The site on this chemotaxis protein from Weissella posed a problem of mixed chemistry. Its helices presented nonpolar side chains among numerous acidic ones, so a binder had to cover greasy surface without burying carboxylates that lacked a partner. All structures and outcomes described here were computed rather than measured, and may not reflect real binding.

Target sequence: MVKNKFGNPQQYAMQLSEIVQKTEEIGTNVAPFFAKLEEAMQADKLAEMPKNEFQEIAAEFDETVEAYEETITRMKQLKAPVRVMGTHQSMMTTYREYVDATRQMAESLDVTKQEIAQPAFGESEVAQEDLMDKFTAQINRILTSVL

Starting binder sequence: RRRSSSSRRRRARIRMILLILPMFLTLLRMLIDSPDADEAIERLEDMAEDLAEDAIEDLKDDDDDDDDDEEEEEIREARKQVREAIDRIMERRR

Structure prediction before any mutation:
């Protein structure tokens, strides 16, 4: 194939590795905003946060959801080798659930009142952590098999 | 008593980076004999550098946690191994 310079498993592994790097980049970009929000929540000072700062955090959470949705679109275009097809499909489900949990968290921020809706925020937090651990294990299993 | 959520998220990113950096080494080894792989090698090098830099910056931002030194050393070692593999590949291709 003129545009395919790798064997199918190698091309898949490279493309999947790019998805993982992008996922890490998105998490790194949002991390300082999450830390600011967490600090204010734990100090019971959400209402004292400057309005523009709360708005910025909410906007960054929304942009994070959008970035993960773009990543899922790229991930749907991958052609997994037969020997990892089952794990690949499970990983797709895990990633979708992770993005949904990320959206749940973003939606729990009430910018007007400067409040956070519970239990939605807490449930989304636990889900994101569990699902990212699961995704990482699935990536390890897939890449170990194809590389 | 338990680490904050921000700390747990940071550690999860570090674990993911430690997993993927050795896989880049394997991909580099697969590319060593391909004359058309220069762009893929460059992309792998760029991704590995970005991942390692992100992890190290995360560890620096958590100054109050003594246990992060072991994770930082693991990241530095993984980055070193990827760089050495890239250097070997570039030498063999000259």
């Amino acid at each position: 194939m003129v545009k395919n310079k790798f064997g199918n498993p190698q091309q898949y592994a490279m493309q999947l590795s790019e998805i993982v790097q992008k996922t890490e980049e998105i998490g790194t970009n949002v991390a300082p905003f999450f830390a600011k929000l967490e600090e204010a929540m734990q100090a019971d000072k959400l209402a004292e946060m400057p309005k523009n700062e709360f708005q910025e955090i909410a906007a960054e959470f929304d942009e994070t959801v959008e970035a993960y949705e773009e990543t899922i679109t790229r991930m749907k275009q991958l052609k997994a080798p037969v020997r990892v097809m089952g794990t690949h499909q499970s990983m797709m489900t895990t990633y979708r659930e992770y993005v949904d949990a990320t959206r749940q968290m973003a939606e729990s921020l009430d910018v007007t009142k400067q409040e956070i809706a519970q239990p939605a925020f807490g449930e989304s937090e636990v889900a994101q952590e569990d699902l990212m651990d699961k995704f990482t294990a699935q990536i390890n299993r897939i890449l170990t098999s194809v590389l | 008593r338990r680490r904050s959520s921000s700390s747990r998220r940071r550690r999860a990113r570090i674990r993911m980076i430690l997993l993927i950096l050795p896989m880049f080494l394997t991909l580099l080894r697969m590319l060593i004999d391909s004359p058309d792989a220069d762009e893929a090698i460059e992309r792998l090098e760029d991704m590995a550098e970005d991942l390692a830099e992100d992890a190290i910056e995360d560890l620096k931002d958590d100054d109050d946690d003594d246990d992060d030194d072991e994770e930082e050393e693991e990241i530095r070692e993984a980055r070193k191994q990827v760089r050495e593999a890239i250097d070997r590949i570039m030498e063999r291709r000259r």

The 94-residue minibinder met the site with two helices. The first ran from target E38 and E125 to the nonpolar surface around target L147, and the second lay along target M14, Q21 and E24. Each mutant was compared with the current lead, initially this starting design.

## Mutant S6R

The predicted effect of S6R on binding was strongly unfavorable. Binder S6, early in the first helix, had hydrogen-bonded to target E38 through both backbone and side chain. Arginine could in principle pair with that carboxylate, but the mutant could not be placed reliably on the target, leaving the loss unexplained.

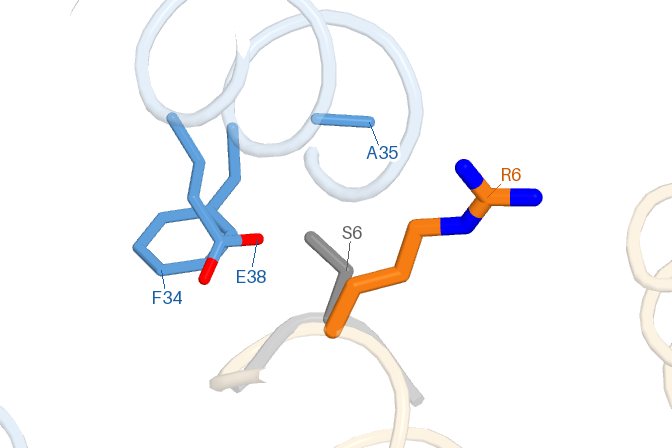
S6R near target F34, A35 and E38, with the old side chain gray, the new one orange and target residues blue. Only one of the repeated predictions is pictured each time, with dashes for its possible hydrogen bonds; the description keeps to bonds found in a majority of the models.

## Mutant S6T/R13H/R15K

Were the binder to take on S6T/R13H/R15K, a large loss of binding would be expected. Besides S6, these replacements altered binder R13, which rested on target G27 and T28, and binder R15, which formed a salt bridge with target D133. No dependable complex emerged, and no single replacement could be blamed.

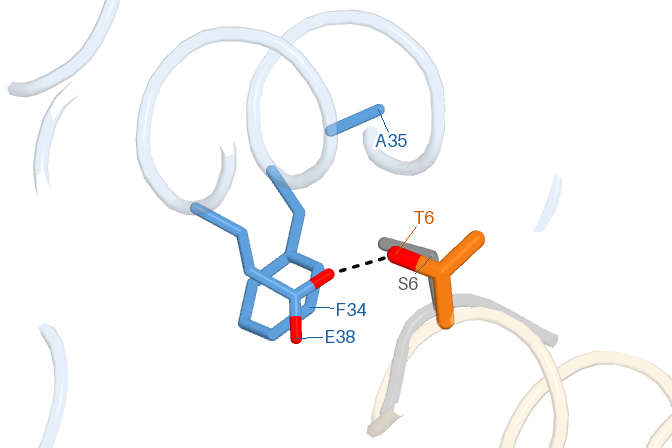
S6T beside target F34, A35 and E38.

## Mutant T26V/D54R

The T26V/D54R change increased the binder's predicted affinity. On the second helix, D54 had held a negative charge close to target E24. Arginine turned that repulsion into a salt bridge and also lay against target E25 and T28, while binder R13 gained a hydrogen bond to target T28. Valine at binder position 26 kept threonine's contact with target L147, offering that leucine a methyl in place of a hydroxyl. Either replacement could have helped, and the pair became the current lead.

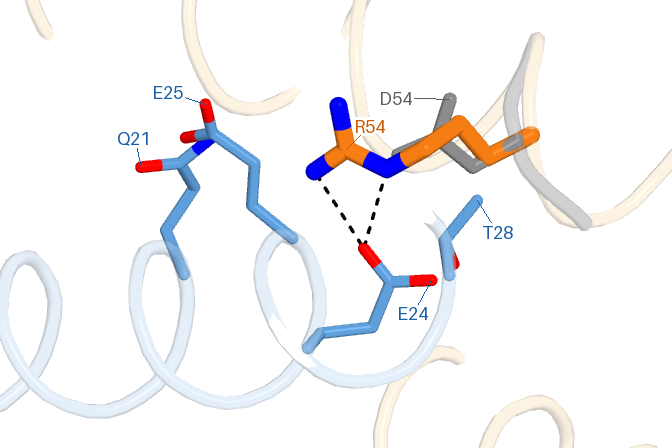
D54R among target Q21, E24, E25 and T28.

## Mutant R9P

The computed consequence of R9P was greatly weakened binding. Binder R9 had lain against target F34 and hydrogen-bonded to target Q128, whereas proline touched only target E125. Binder S5 also lost its hold on target F34, E38 and E129, and new contacts farther along did not compensate. Proline lacks both arginine's reach and a backbone NH, so it probably disturbed this end of the helix.

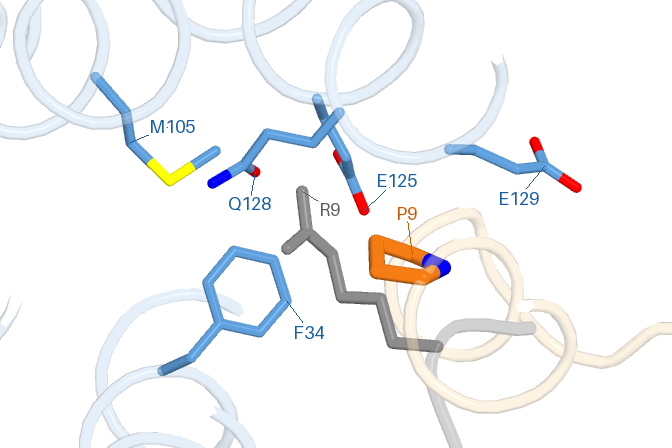
R9P with target F34, M105, E125, Q128 and E129.

## Mutant I17Y/R43H

I17Y/R43H gave a much worse predicted binder. Tyrosine at binder position 17 kept the contact with target E24 and added a hydrogen bond, but histidine only grazed target M14, against which binder R43 had rested. Binder M47 lost target M14 too, and binder R54 lost its packing against target E24. Looser seating of the second helix may have outweighed the new bond, though either replacement could have caused it.

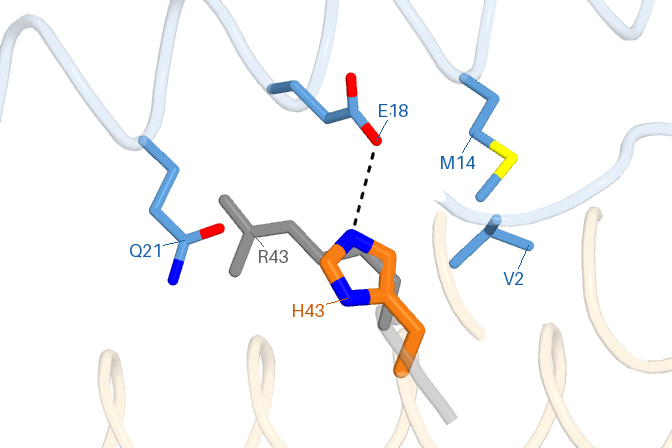
R43H near target V2, M14, E18 and Q21.

## Mutant L44F

For L44F, the modelled effect on binding was highly unfavorable. Phenylalanine still touched target M14, as leucine had, but its second-helix neighbors R43 and M47 no longer did, and binder R13 lost its hydrogen bond to target T28. The rigid ring seemingly kept its own contact at the expense of those around it.

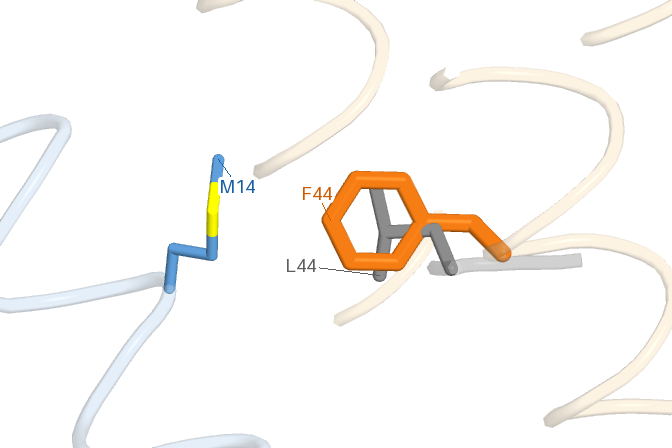
L44F against target M14.

## Mutant S5G/A40L/R54H

With S5G/A40L/R54H in the binder, the expected result was a severe loss of binding. Binder S5 had touched target F34 and hydrogen-bonded to target E125 and E129, whereas glycine kept only the backbone bond to target E38. Histidine at binder position 54 gave up the salt bridge to target E24, and leucine at 40 found no lasting partner. The binder shifted, pulling its V26 and M30 off target L147. The lost polar anchors were a plausible cause, although none was isolated.

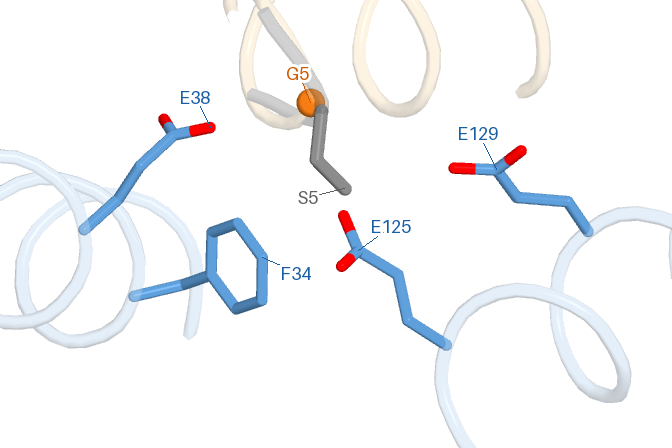
S5G near target F34, E38, E125 and E129.

## Mutant L31F

Within the binder, L31F raised the computed affinity for the target. Both leucine and phenylalanine, late in the first helix, lay against target F6, so the contacts alone did not explain the gain. A broader aromatic face may have suited that nonpolar neighbor better. This mutant became the current lead.

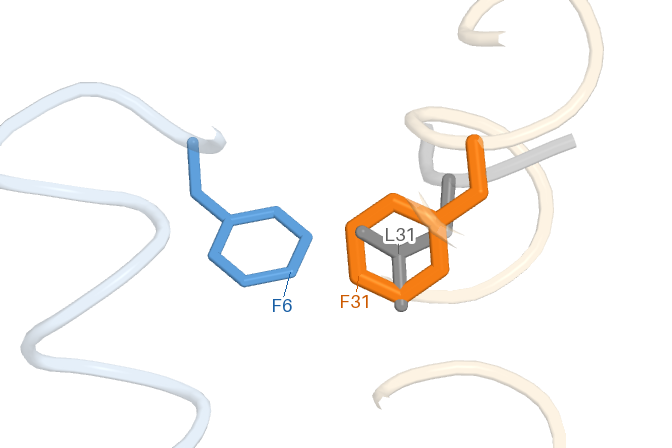
L31F beside target F6.

## Mutant R8K/I20M/L44W

The predicted consequence of R8K/I20M/L44W was sharply weakened binding. Binder R8 had paired with target E129, binder I20 had touched target V20, and binder L44 had touched target M14. The mutant's position on the target was too uncertain to interpret. Tryptophan may have crowded position 44, as phenylalanine seemed to, but the other replacements could also have contributed.

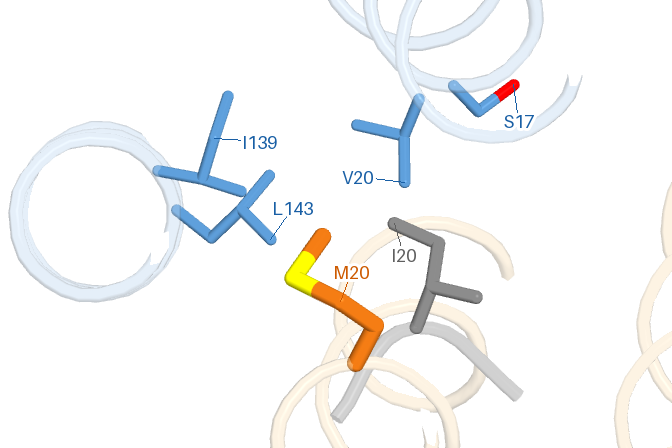
I20M with target S17, V20, I139 and L143.

## Mutant I17V/A40I/D58A

I17V/A40I/D58A yielded a better predicted binder. Valine at binder position 17 preserved the contact with target E24, while isoleucine at 40 reached target M14, where alanine had touched target F6. D58A removed another binder carboxylate from near target E24. On the first helix, M16, L19 and L27 gained contacts with target T23, I139 and M14, respectively. Less repulsion and fuller nonpolar packing were both plausible contributors, and all three replacements entered the current lead.

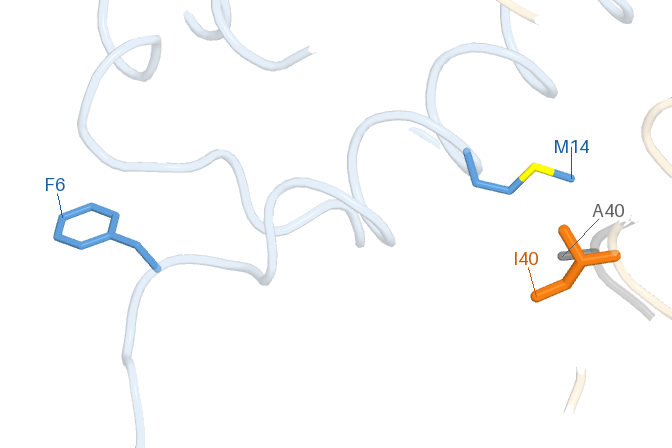
A40I near target F6 and M14.

## Mutant R13I

R13I had an unfavorable effect on modelled binding. Isoleucine touched target E24 and G27 but could not reproduce arginine's hydrogen bond to target T28, and binder L27 and M47 slipped off target M14. A long side chain with a polar tip apparently suited this acidic stretch better than a branched hydrocarbon.

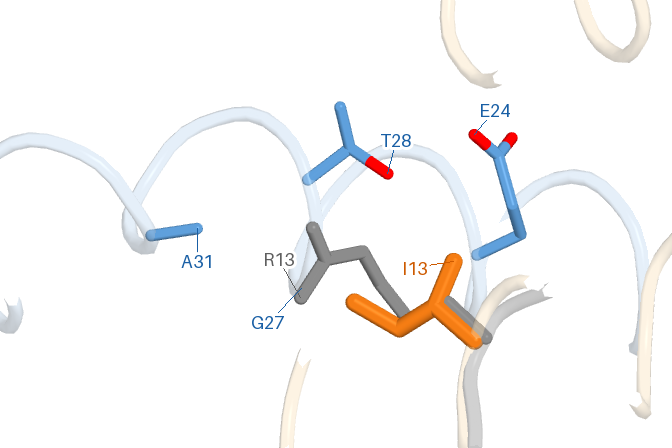
R13I among target E24, G27, T28 and A31.

## Mutant S5T

Adopting S5T was expected to leave binding about the same. Threonine retained serine's hydroxyl and reproduced its contacts, touching target F34 and hydrogen-bonding to target E125 and, through the backbone, target E38. The extra methyl appeared tolerable, although binder L27 lost contact with target M14. The current lead kept serine.

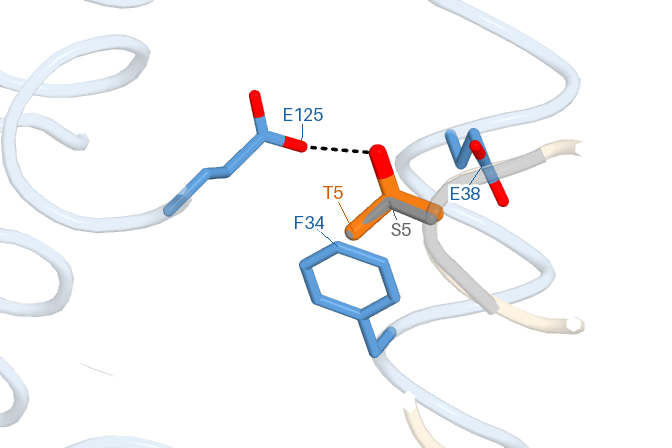
S5T beside target F34, E38 and E125.

## Mutant S6R/M23I/D62L

The S6R/M23I/D62L change greatly decreased predicted affinity. Arginine at binder position 6 formed a salt bridge with target E38, isoleucine at 23 kept methionine's contacts with target L143 and L147, and loop position 62 had no stable target partner before or after. Binder L19 lost target I139 and binder M47 lost target M14, but the contacts did not clearly account for so large a decline.

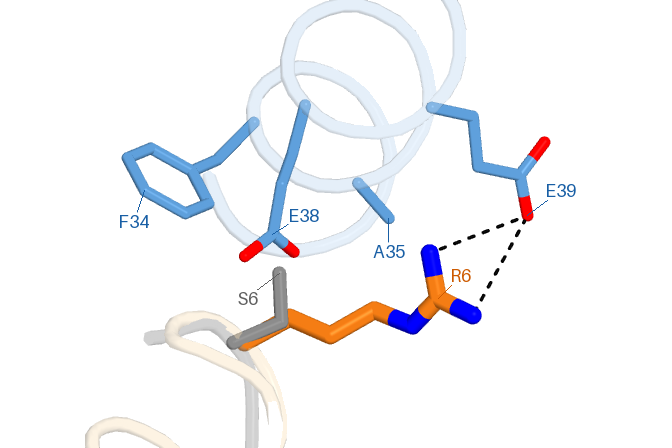
S6R with target F34, A35, E38 and E39.

## Mutant S6R on the current lead

This time, the computed consequence of S6R alone was essentially preserved binding. Arginine kept the contacts with target F34 and A35 and the backbone bond to target E38, though not serine's side-chain bond. The preceding loss therefore probably involved M23I, D62L or the combination. Because S6R had been damaging in the starting design, its effect seemed to depend on the rest of the interface. Serine was retained.

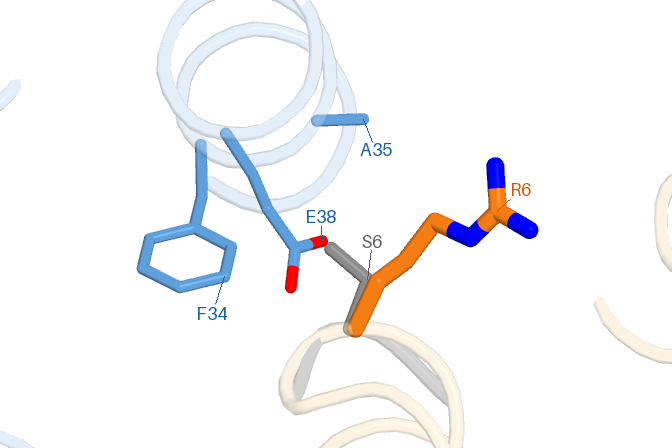
S6R near target F34, A35 and E38.

## Mutant A12I

A12I made a far poorer predicted binder. Alanine, on the first helix, had only brushed target D133, whereas isoleucine pressed against target E129 and M132. Despite some new contacts nearby, binder M16 lost target F135, and binder M23 and L27 lost target L147. The added bulk probably levered the helix away from its nonpolar seat.

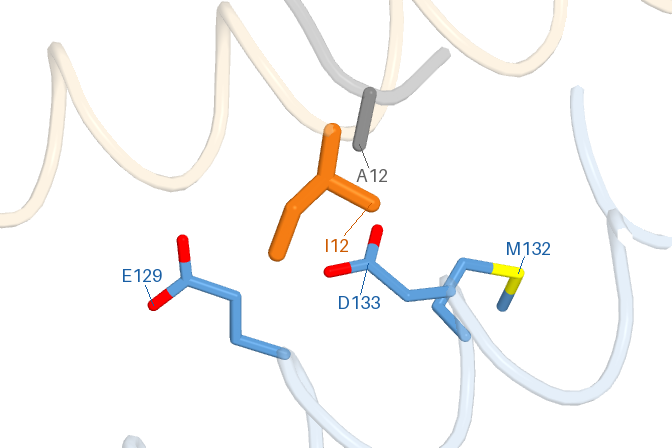
A12I beside target E129, M132 and D133.

## What the predictions favored

The best design carried I17V/T26V/L31F/A40I/D54R/D58A. It had a confidently modelled interface and was predicted to bind far better than the start.

Final binder sequence: RRRSSSSRRRRARIRMVLLILPMFLVLLRMFIDSPDADEIIERLEDMAEDLAERAIEALKDDDDDDDDDEEEEEIREARKQVREAIDRIMERRR

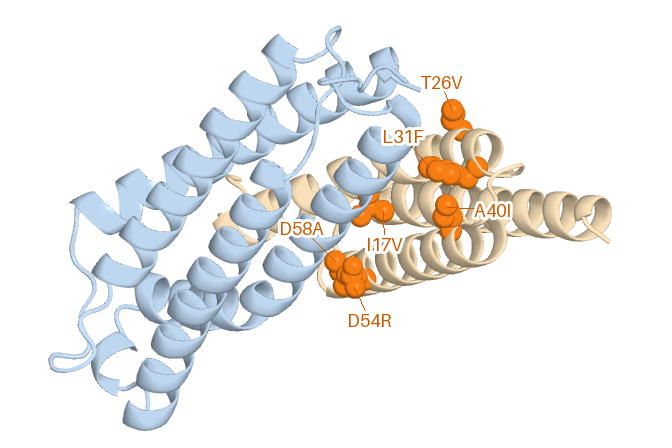
The final complex, with the target pale blue, the binder pale orange and side chains that differ from the start as orange spheres.

The predictions favored a nonpolar core on the binder. M16, L19 and I20 covered the surface around target V20, F135 and I139, while M23, V26, L27 and M30 gathered around target L147. Target M14 was enclosed by binder L27, F31, I40, R43, L44 and M47. An aromatic ring suited binder position 31, whereas leucine was preferred at 44 and alanine at 12.

Around that core, the predictions favored positive charges and hydrogen-bond donors. Binder R8, R15, R43 and R54 paired with target E129, D133, E18 and E24, respectively, and binder R9 and R13 reached target Q128 and T28. Serine or threonine served at binder position 5, and serine was the dependable choice at 6. The features to avoid were proline at binder position 9, a purely nonpolar side chain at 13, extra bulk at 12 or 44 and, by inference from combined replacements, acidic residues facing target E24.